The target is a hemerythrin-like domain-containing protein from Burkholderiales. Its binding site is mostly helical, bringing together the N-terminal stretch of the chain and a stretch near the C-terminus.

Target sequence: MDISRFMDHHVDILHSIREMRDHSKAGVAEHAGEISRAIMKLRSKVSLHLATENKVMYPAIYALQDPEITKLAHGFQDEMDGLARAFDGFCRRWRQARAVAEDPEGFRNDANTVIKALHQRIQRENMHFYPRLIQAA

The binder is a 116-residue nanobody, starting from this sequence: EVQLVESGGGLVQAGGSLRLSCAASGSISSAKLIGWYRQAPGKQRVVVASILGEDDPAYSNSVKGRFTISRDNAKNTVYLQMNSLKPEDTAVYYCWLIFRSSSFYWGQGTQVTVSS

Backbone model:
């Protein structure tokens, strides 16, 4: 299986996370418009990545009928449901620049939980998942 | 085909430091994911560090804060700086690379032994 598309998605997502974090460091209230736009860009990239994983990557993994890879994939897939719901909630709460500008500390606290979890998930896929997928092919 | 050669292992006392190098026979500038894993005798392989692209390092909990992964594209070399070494870090350490084509390469390993 060609995983290069999924790694490219990860690079794009990390770039959008950095953009959002840079605007937040420069001042959440002053940059609320840029933050809300960066959130919507991040949402689009994450949605594409998850859809491609669910429709292409996971079915191909399960078709291998390899018990060890299947167990690993189930763990990653099950964990993703909770993260996806948390991320969707984050995007809904902060999509409007006014919401961000009116509650900068709420935004920072929420981002430090949800976006950090997303970043850490990407790192676990890079370290523990993708290398095994390439070796199993 | 890219060949990888690890070096820099050896015997060190607990609390000491080592710097592992992984020399590639070709360019690593297009490598998308770079990492190190280790394997102790009779144990499963454990990934300890990775870089996605140029600058997104990640570490396992057991080495976070003590190990640093880096890449030097000009020298076609990947490094693992290991500080505050513990006896449980004793293992053969392997580097690995994944390229845009999803080609996977790994080396022969270098032994790290940490005495108490």

Residues are numbered sequentially along each chain, without an antibody numbering scheme. All structures and outcomes here come from computational predictions of the interface, and none is measured.

At the start, the binder's CDR1 lies against target Met7, Asp8 and Asn126. CDR2 spans target residues from His10 to Arg18 and from His119 to Met127, while CDR3 reaches target Asp2 through Ser4, Met7, Pro131, Ile134 and Gln135. Each round mutates the parent, meaning the best design so far.

Round 1 makes S101R in CDR3, and the variant is predicted to perform on par with the parent. Binder Ser101 has no steady contact, whereas arginine hydrogen-bonds to target Ser4. That bond uses the arginine's backbone, so the new charge has no evident partner. The mutation is not kept.

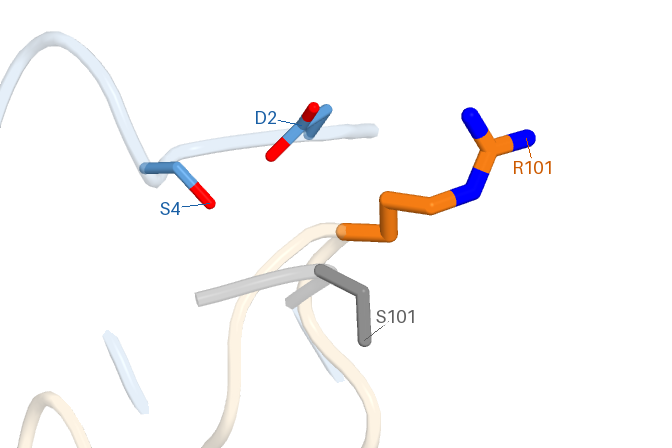
S101R near target Asp2 and Ser4, with the old side chain gray, the new one orange and target residues blue. Only one of the repeated predictions is pictured each time, with dashes for its possible hydrogen bonds; the text counts only contacts that most of the models share.

Given F104Y in round 2, the model expects diminished binding. Either ring rests against target Ile134 and Gln135, so the contacts do not explain the loss. The added hydroxyl may be awkward to accommodate there, and the binder keeps Phe104.

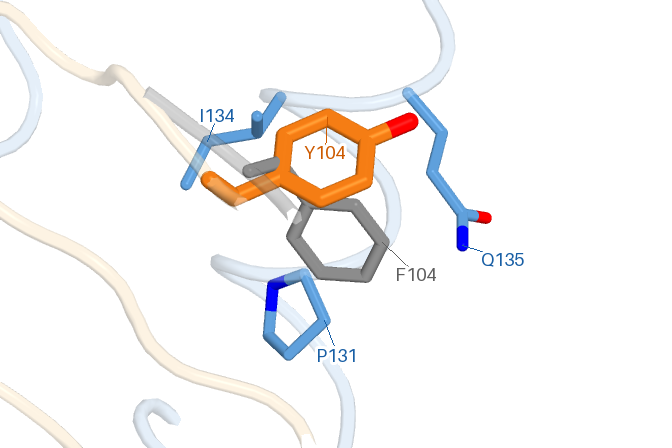
F104Y beside target Pro131, Ile134 and Gln135.

Where P57Y, S102R and F104E are made in round 3, predicted affinity falls steeply. In the parent, Pro57 hydrogen-bonds through its backbone to target Gln123, Ser102 bonds to the target's N-terminus, and Phe104 covers target Ile134. The variant cannot be placed reliably and is dropped. A carboxylate beside an isoleucine is a plausible cost, but any of the three could be responsible.

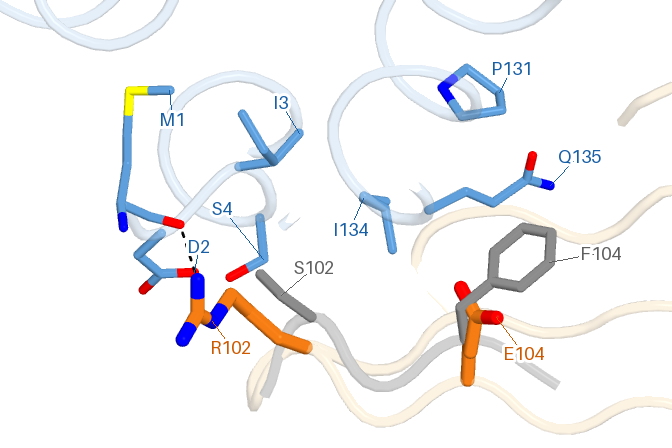
S102R and F104E with target Met1 through Ser4, Ile134 and Gln135.

Introduced into the parent in round 4, A58Y produces a large loss in computed binding. Binder Ala58 sits against target Gln123 and Met127, and with tyrosine no convincing complex emerges. Because this mutation comes alone, it suggests that a space suited to a methyl group cannot take a ring. Alanine stays.

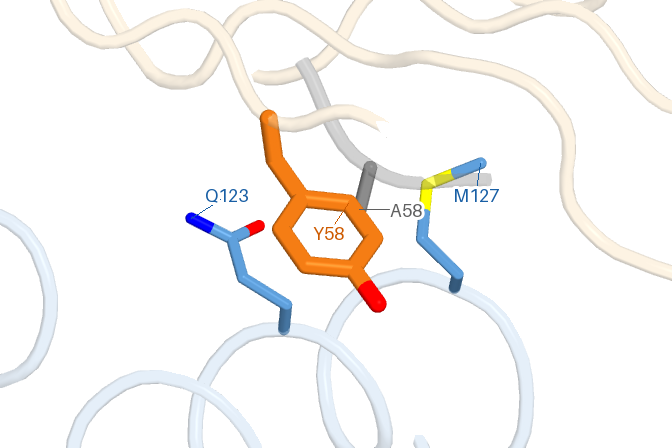
A58Y beside target Gln123 and Met127.

In round 5's L33Y, L52F and D55A variant, modelled recognition is far poorer. The parent's two leucines together cover target Met7, His10, Val11, Leu14 and Asn126, and its Asp55 forms a salt bridge with target Arg18. Larger rings may crowd that surface while alanine removes the charge pair, though there is no dependable bound structure to check. None is kept.

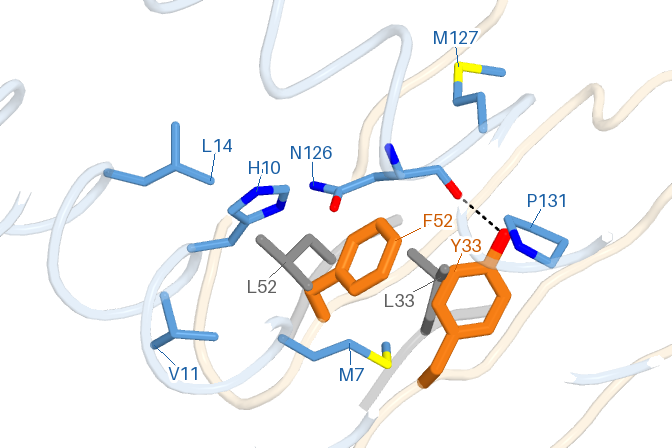
L52F and L33Y near target Met7, His10, Val11, Leu14 and Asn126.

Round 6 combines L52R, D55E and D56N, and the variant is predicted to perform far worse than the parent. Its position on the target is uncertain. Arginine brings a charge to where binder Leu52 meets target Val11 and Leu14, which looks costly, but the milder changes could also disturb bonds to target Arg18 and His119. The parent stands.

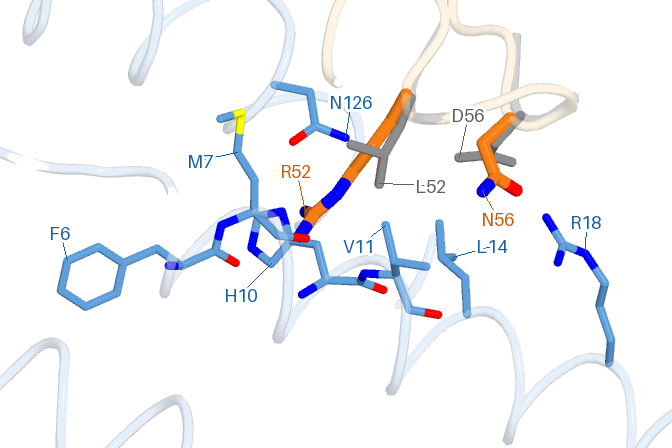
L52R and D56N, laid onto the parent's pose, near target His10, Val11, Leu14 and Arg18.

Given I34V and D56F in round 7, the model expects improved binding. Binder position 34 makes no steady contact with either side chain. Binder Asp56 touches target Leu14 and hydrogen-bonds to His119, whereas phenylalanine spreads across target Val11, Leu14, His15 and Arg18. Even a charged residue like arginine offers a ring some surface to lie on.

This broader packing seems to outweigh the lost polar contacts, which include binder Asp55's salt bridge and Pro57's hydrogen bond. Neither mutation is tested alone, and both pass into the new parent.

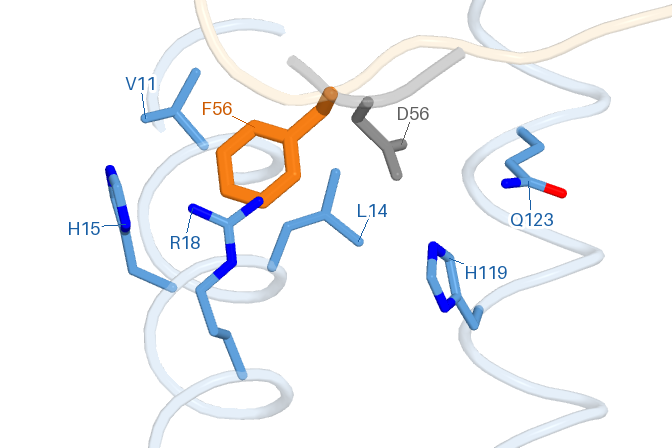
D56F among target Val11, Leu14, His15, Arg18 and His119.

Where D55S and F56G are made in round 8, predicted affinity drops sharply. Glycine removes the ring lying along the target helix and loosens the loop, while serine replaces a residue whose backbone bonds to target Arg18. Either could explain why the model finds no reliable placement, and the pair is discarded.

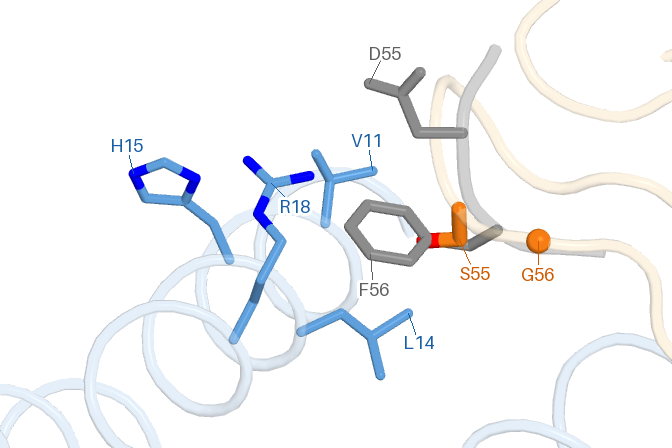
F56G and D55S beside target Val11, Leu14, His15 and Arg18.

Introduced together in round 9, K32L, S101R and S102N produce a gain in computed binding. Binder Leu32 gives up lysine's salt bridge to target Asp8 and lies against target Ser4 and Met7. Binder Arg101 makes a backbone bond to target Ser4 as its neighbour Arg100 loses one. Where binder Ser102 bonds to target Asp2 and the Ile3 backbone, asparagine bonds to the backbones of target Met1 and Ile3 and touches Asp2 and Ile134.

An amide both donates and accepts hydrogen bonds, which may suit an exposed chain end. S101R made no clear difference alone in an earlier parent, hinting that the other two matter more. All three are carried forward.

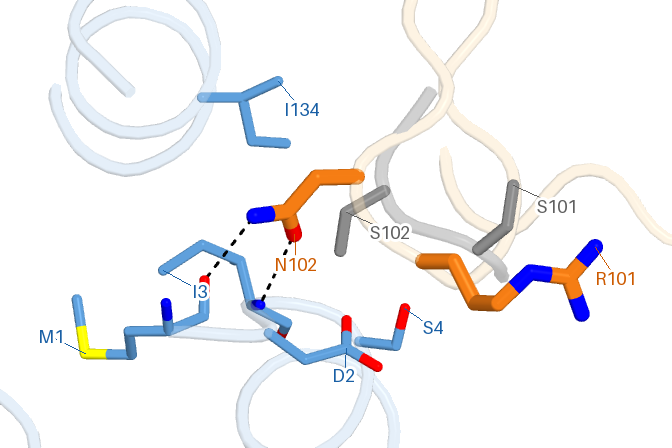
S102N and S101R with target Met1 through Ser4 and Ile134.

In round 10's L33H and F56W variant, modelled recognition is about the same. Histidine retains leucine's contacts with target Met7 and Asn126 and adds a bond to the Asn126 backbone. Tryptophan covers target Leu14, His15 and Arg18 and extends to His119, while binder Asp55 trades its backbone bond to Arg18 for packing. Extra contacts need not bring a net gain, and the parent is unchanged.

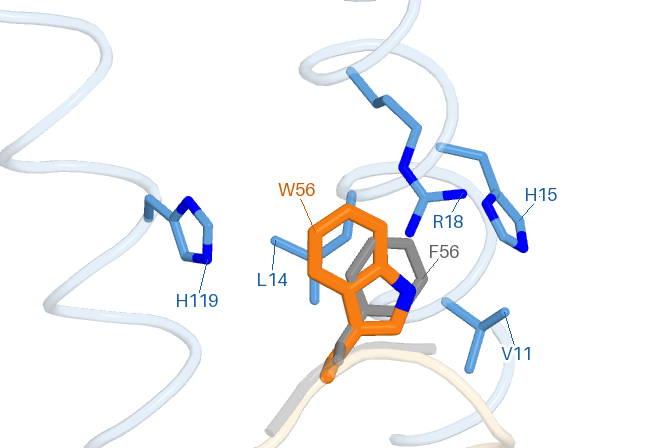
F56W near target Leu14, His15, Arg18 and His119.

Round 11 tries A58G, which is predicted to perform on par with the parent. Glycine loses most of alanine's contact with target Gln123 and Met127. New hydrogen bonds, from binder Arg45 to target Gln135 and from binder Pro57 to target Gln123, may compensate. Alanine stays, though this position seems to tolerate shrinking far better than a bulky ring.

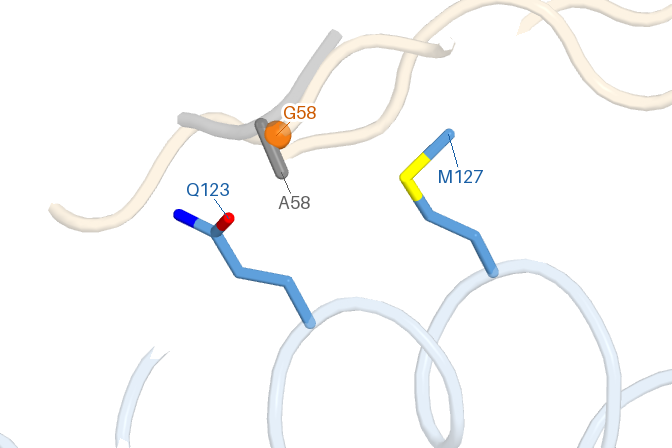
A58G beside target Gln123 and Met127.

Given I98V in round 12, the model expects improved binding. Binder Ile98 touches target Met7, Pro131 and Ile134, while valine, one carbon smaller, keeps only Ile134. Elsewhere, binder Leu32, Asp55 and Trp96 gain contact with target Asp8, Arg18 and Gln135 respectively, and binder Leu33 leaves target Asn126. Less bulk in the middle may let the surrounding interface settle closer. This variant becomes the parent.

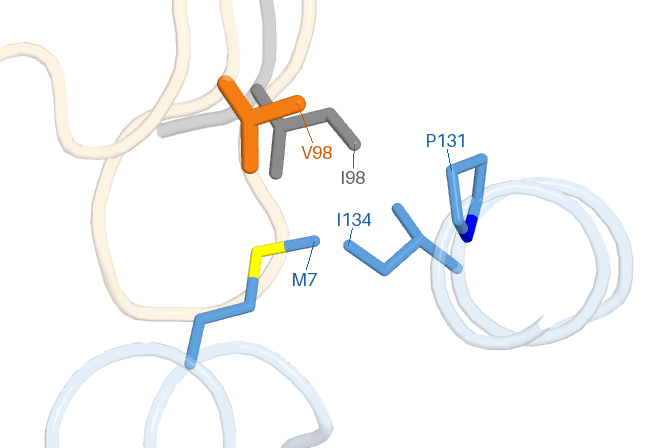
I98V among target Met7, Pro131 and Ile134.

Where D55E and R100D are made in round 13, predicted affinity plunges. The parent pairs its Asp55 with target Arg18 and its Arg100 with target Asp8. The variant sits differently, with Glu55 bridging to target Arg21 and Lys25 and Asp100 bonding to target His15. Repulsion between binder Asp100 and target Asp8 could drive the shift, although glutamate's extra length may contribute. Both are rejected.

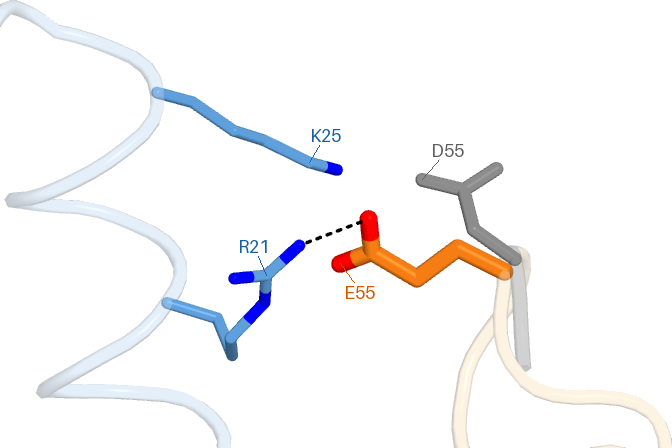
D55E near target Arg21 and Lys25, with the parent laid onto the variant's pose.

In round 14's F56L, R100Y and N102L variant, modelled recognition is far poorer. These mutations remove the ring against target Leu14, His15 and Arg18, the charge facing target Asp8, and the amide that bonds to the target's N-terminal backbone. No trustworthy complex results, the three losses cannot be separated, and the parent remains.

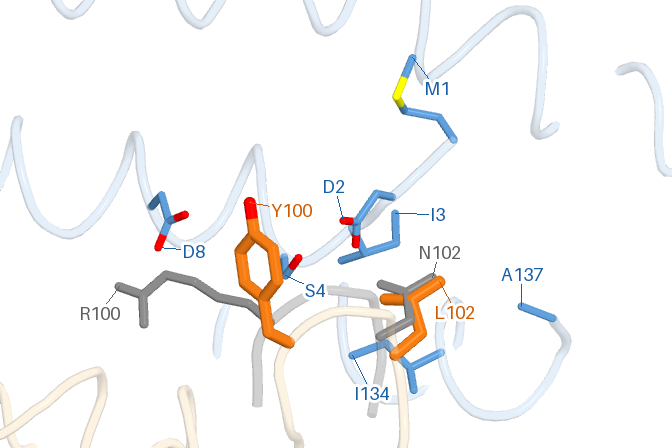
N102L and R100Y with target Met1 through Ser4, Asp8 and Ile134.

Introduced into the parent in round 15, L32K, P57T and N102S produce a large loss in computed binding. Binder Lys32 regains its salt bridge to target Asp8, and Ser102 still bonds to the target's N-terminus but loses Met1 and Ile134. Threonine, like proline, only grazes target Gln123, yet nearby binder Asp55 loses its packing and backbone bond with target Arg18. Proline may help shape CDR2, but undoing two of round 9's mutations could matter as much. None is kept.

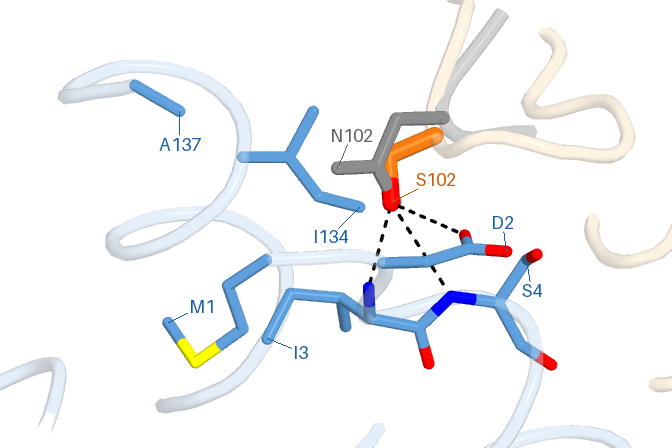
N102S beside target Met1 through Ser4 and Ile134.

Given F99Q and F104H in round 16, the model expects essentially unaltered binding. Binder position 99 scarcely reaches target Ser4 with either side chain. Histidine preserves phenylalanine's contacts with target Ile134 and Gln135, suggesting that a compact ring suffices there. The parent is retained.

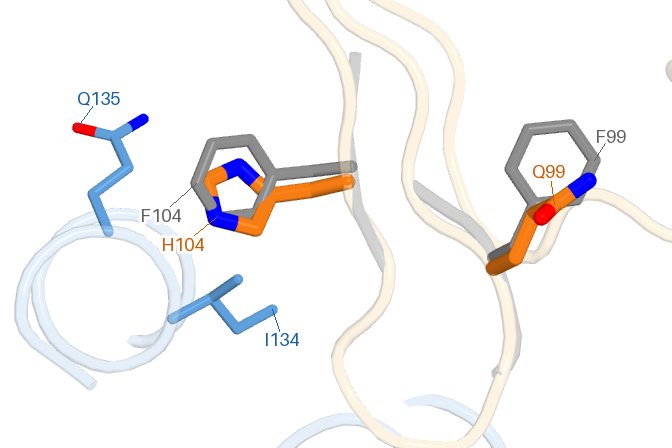
F104H and F99Q with target Ile134 and Gln135.

The best design overall comes from round 12. It carries K32L, I34V, D56F, I98V, S101R and S102N, has a confidently modelled interface, and is predicted to bind far better than the start.

Final sequence: EVQLVESGGGLVQAGGSLRLSCAASGSISSALLVGWYRQAPGKQRVVVASILGEDFPAYSNSVKGRFTISRDNAKNTVYLQMNSLKPEDTAVYYCWLVFRRNSFYWGQGTQVTVSS

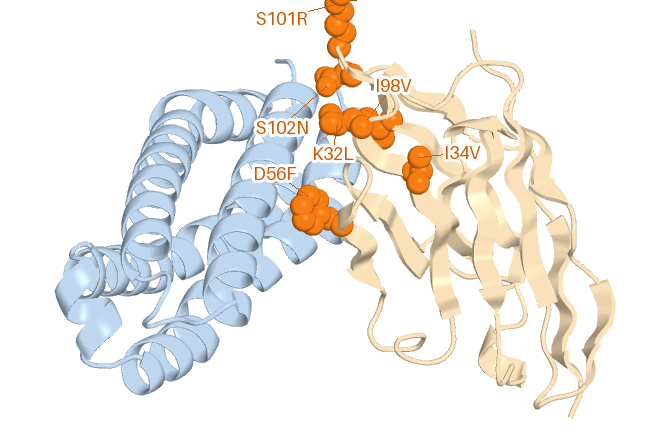
The final complex, with the target pale blue, the binder pale orange and side chains that differ from the start as orange spheres.

Against this target, the predictions favor modest nonpolar side chains in the middle of the interface: binder Leu33 on target Met7, Leu52 on target His10 and Val11, Ala58 on target Gln123 and Met127, and Val98 on target Ile134. Histidine at 33 and glycine at 58 appear tolerated. On either side they favor rings, with phenylalanine or tryptophan at binder position 56 over target Leu14, His15 and Arg18, and phenylalanine or histidine at 104 over target Ile134 and Gln135.

The favored polar contacts are binder Asn102 with the target's N-terminal backbone, Asp55 with target Arg18, and Arg100 with target Asp8, alongside binder Leu32 and Pro57, though the evidence for these comes from combined mutations. The clearest thing the predictions disfavor is tyrosine at binder position 58 or 104. More tentatively, they argue against bulk or charge at 52, losing the ring at 56, and an acidic residue at 100 or 104.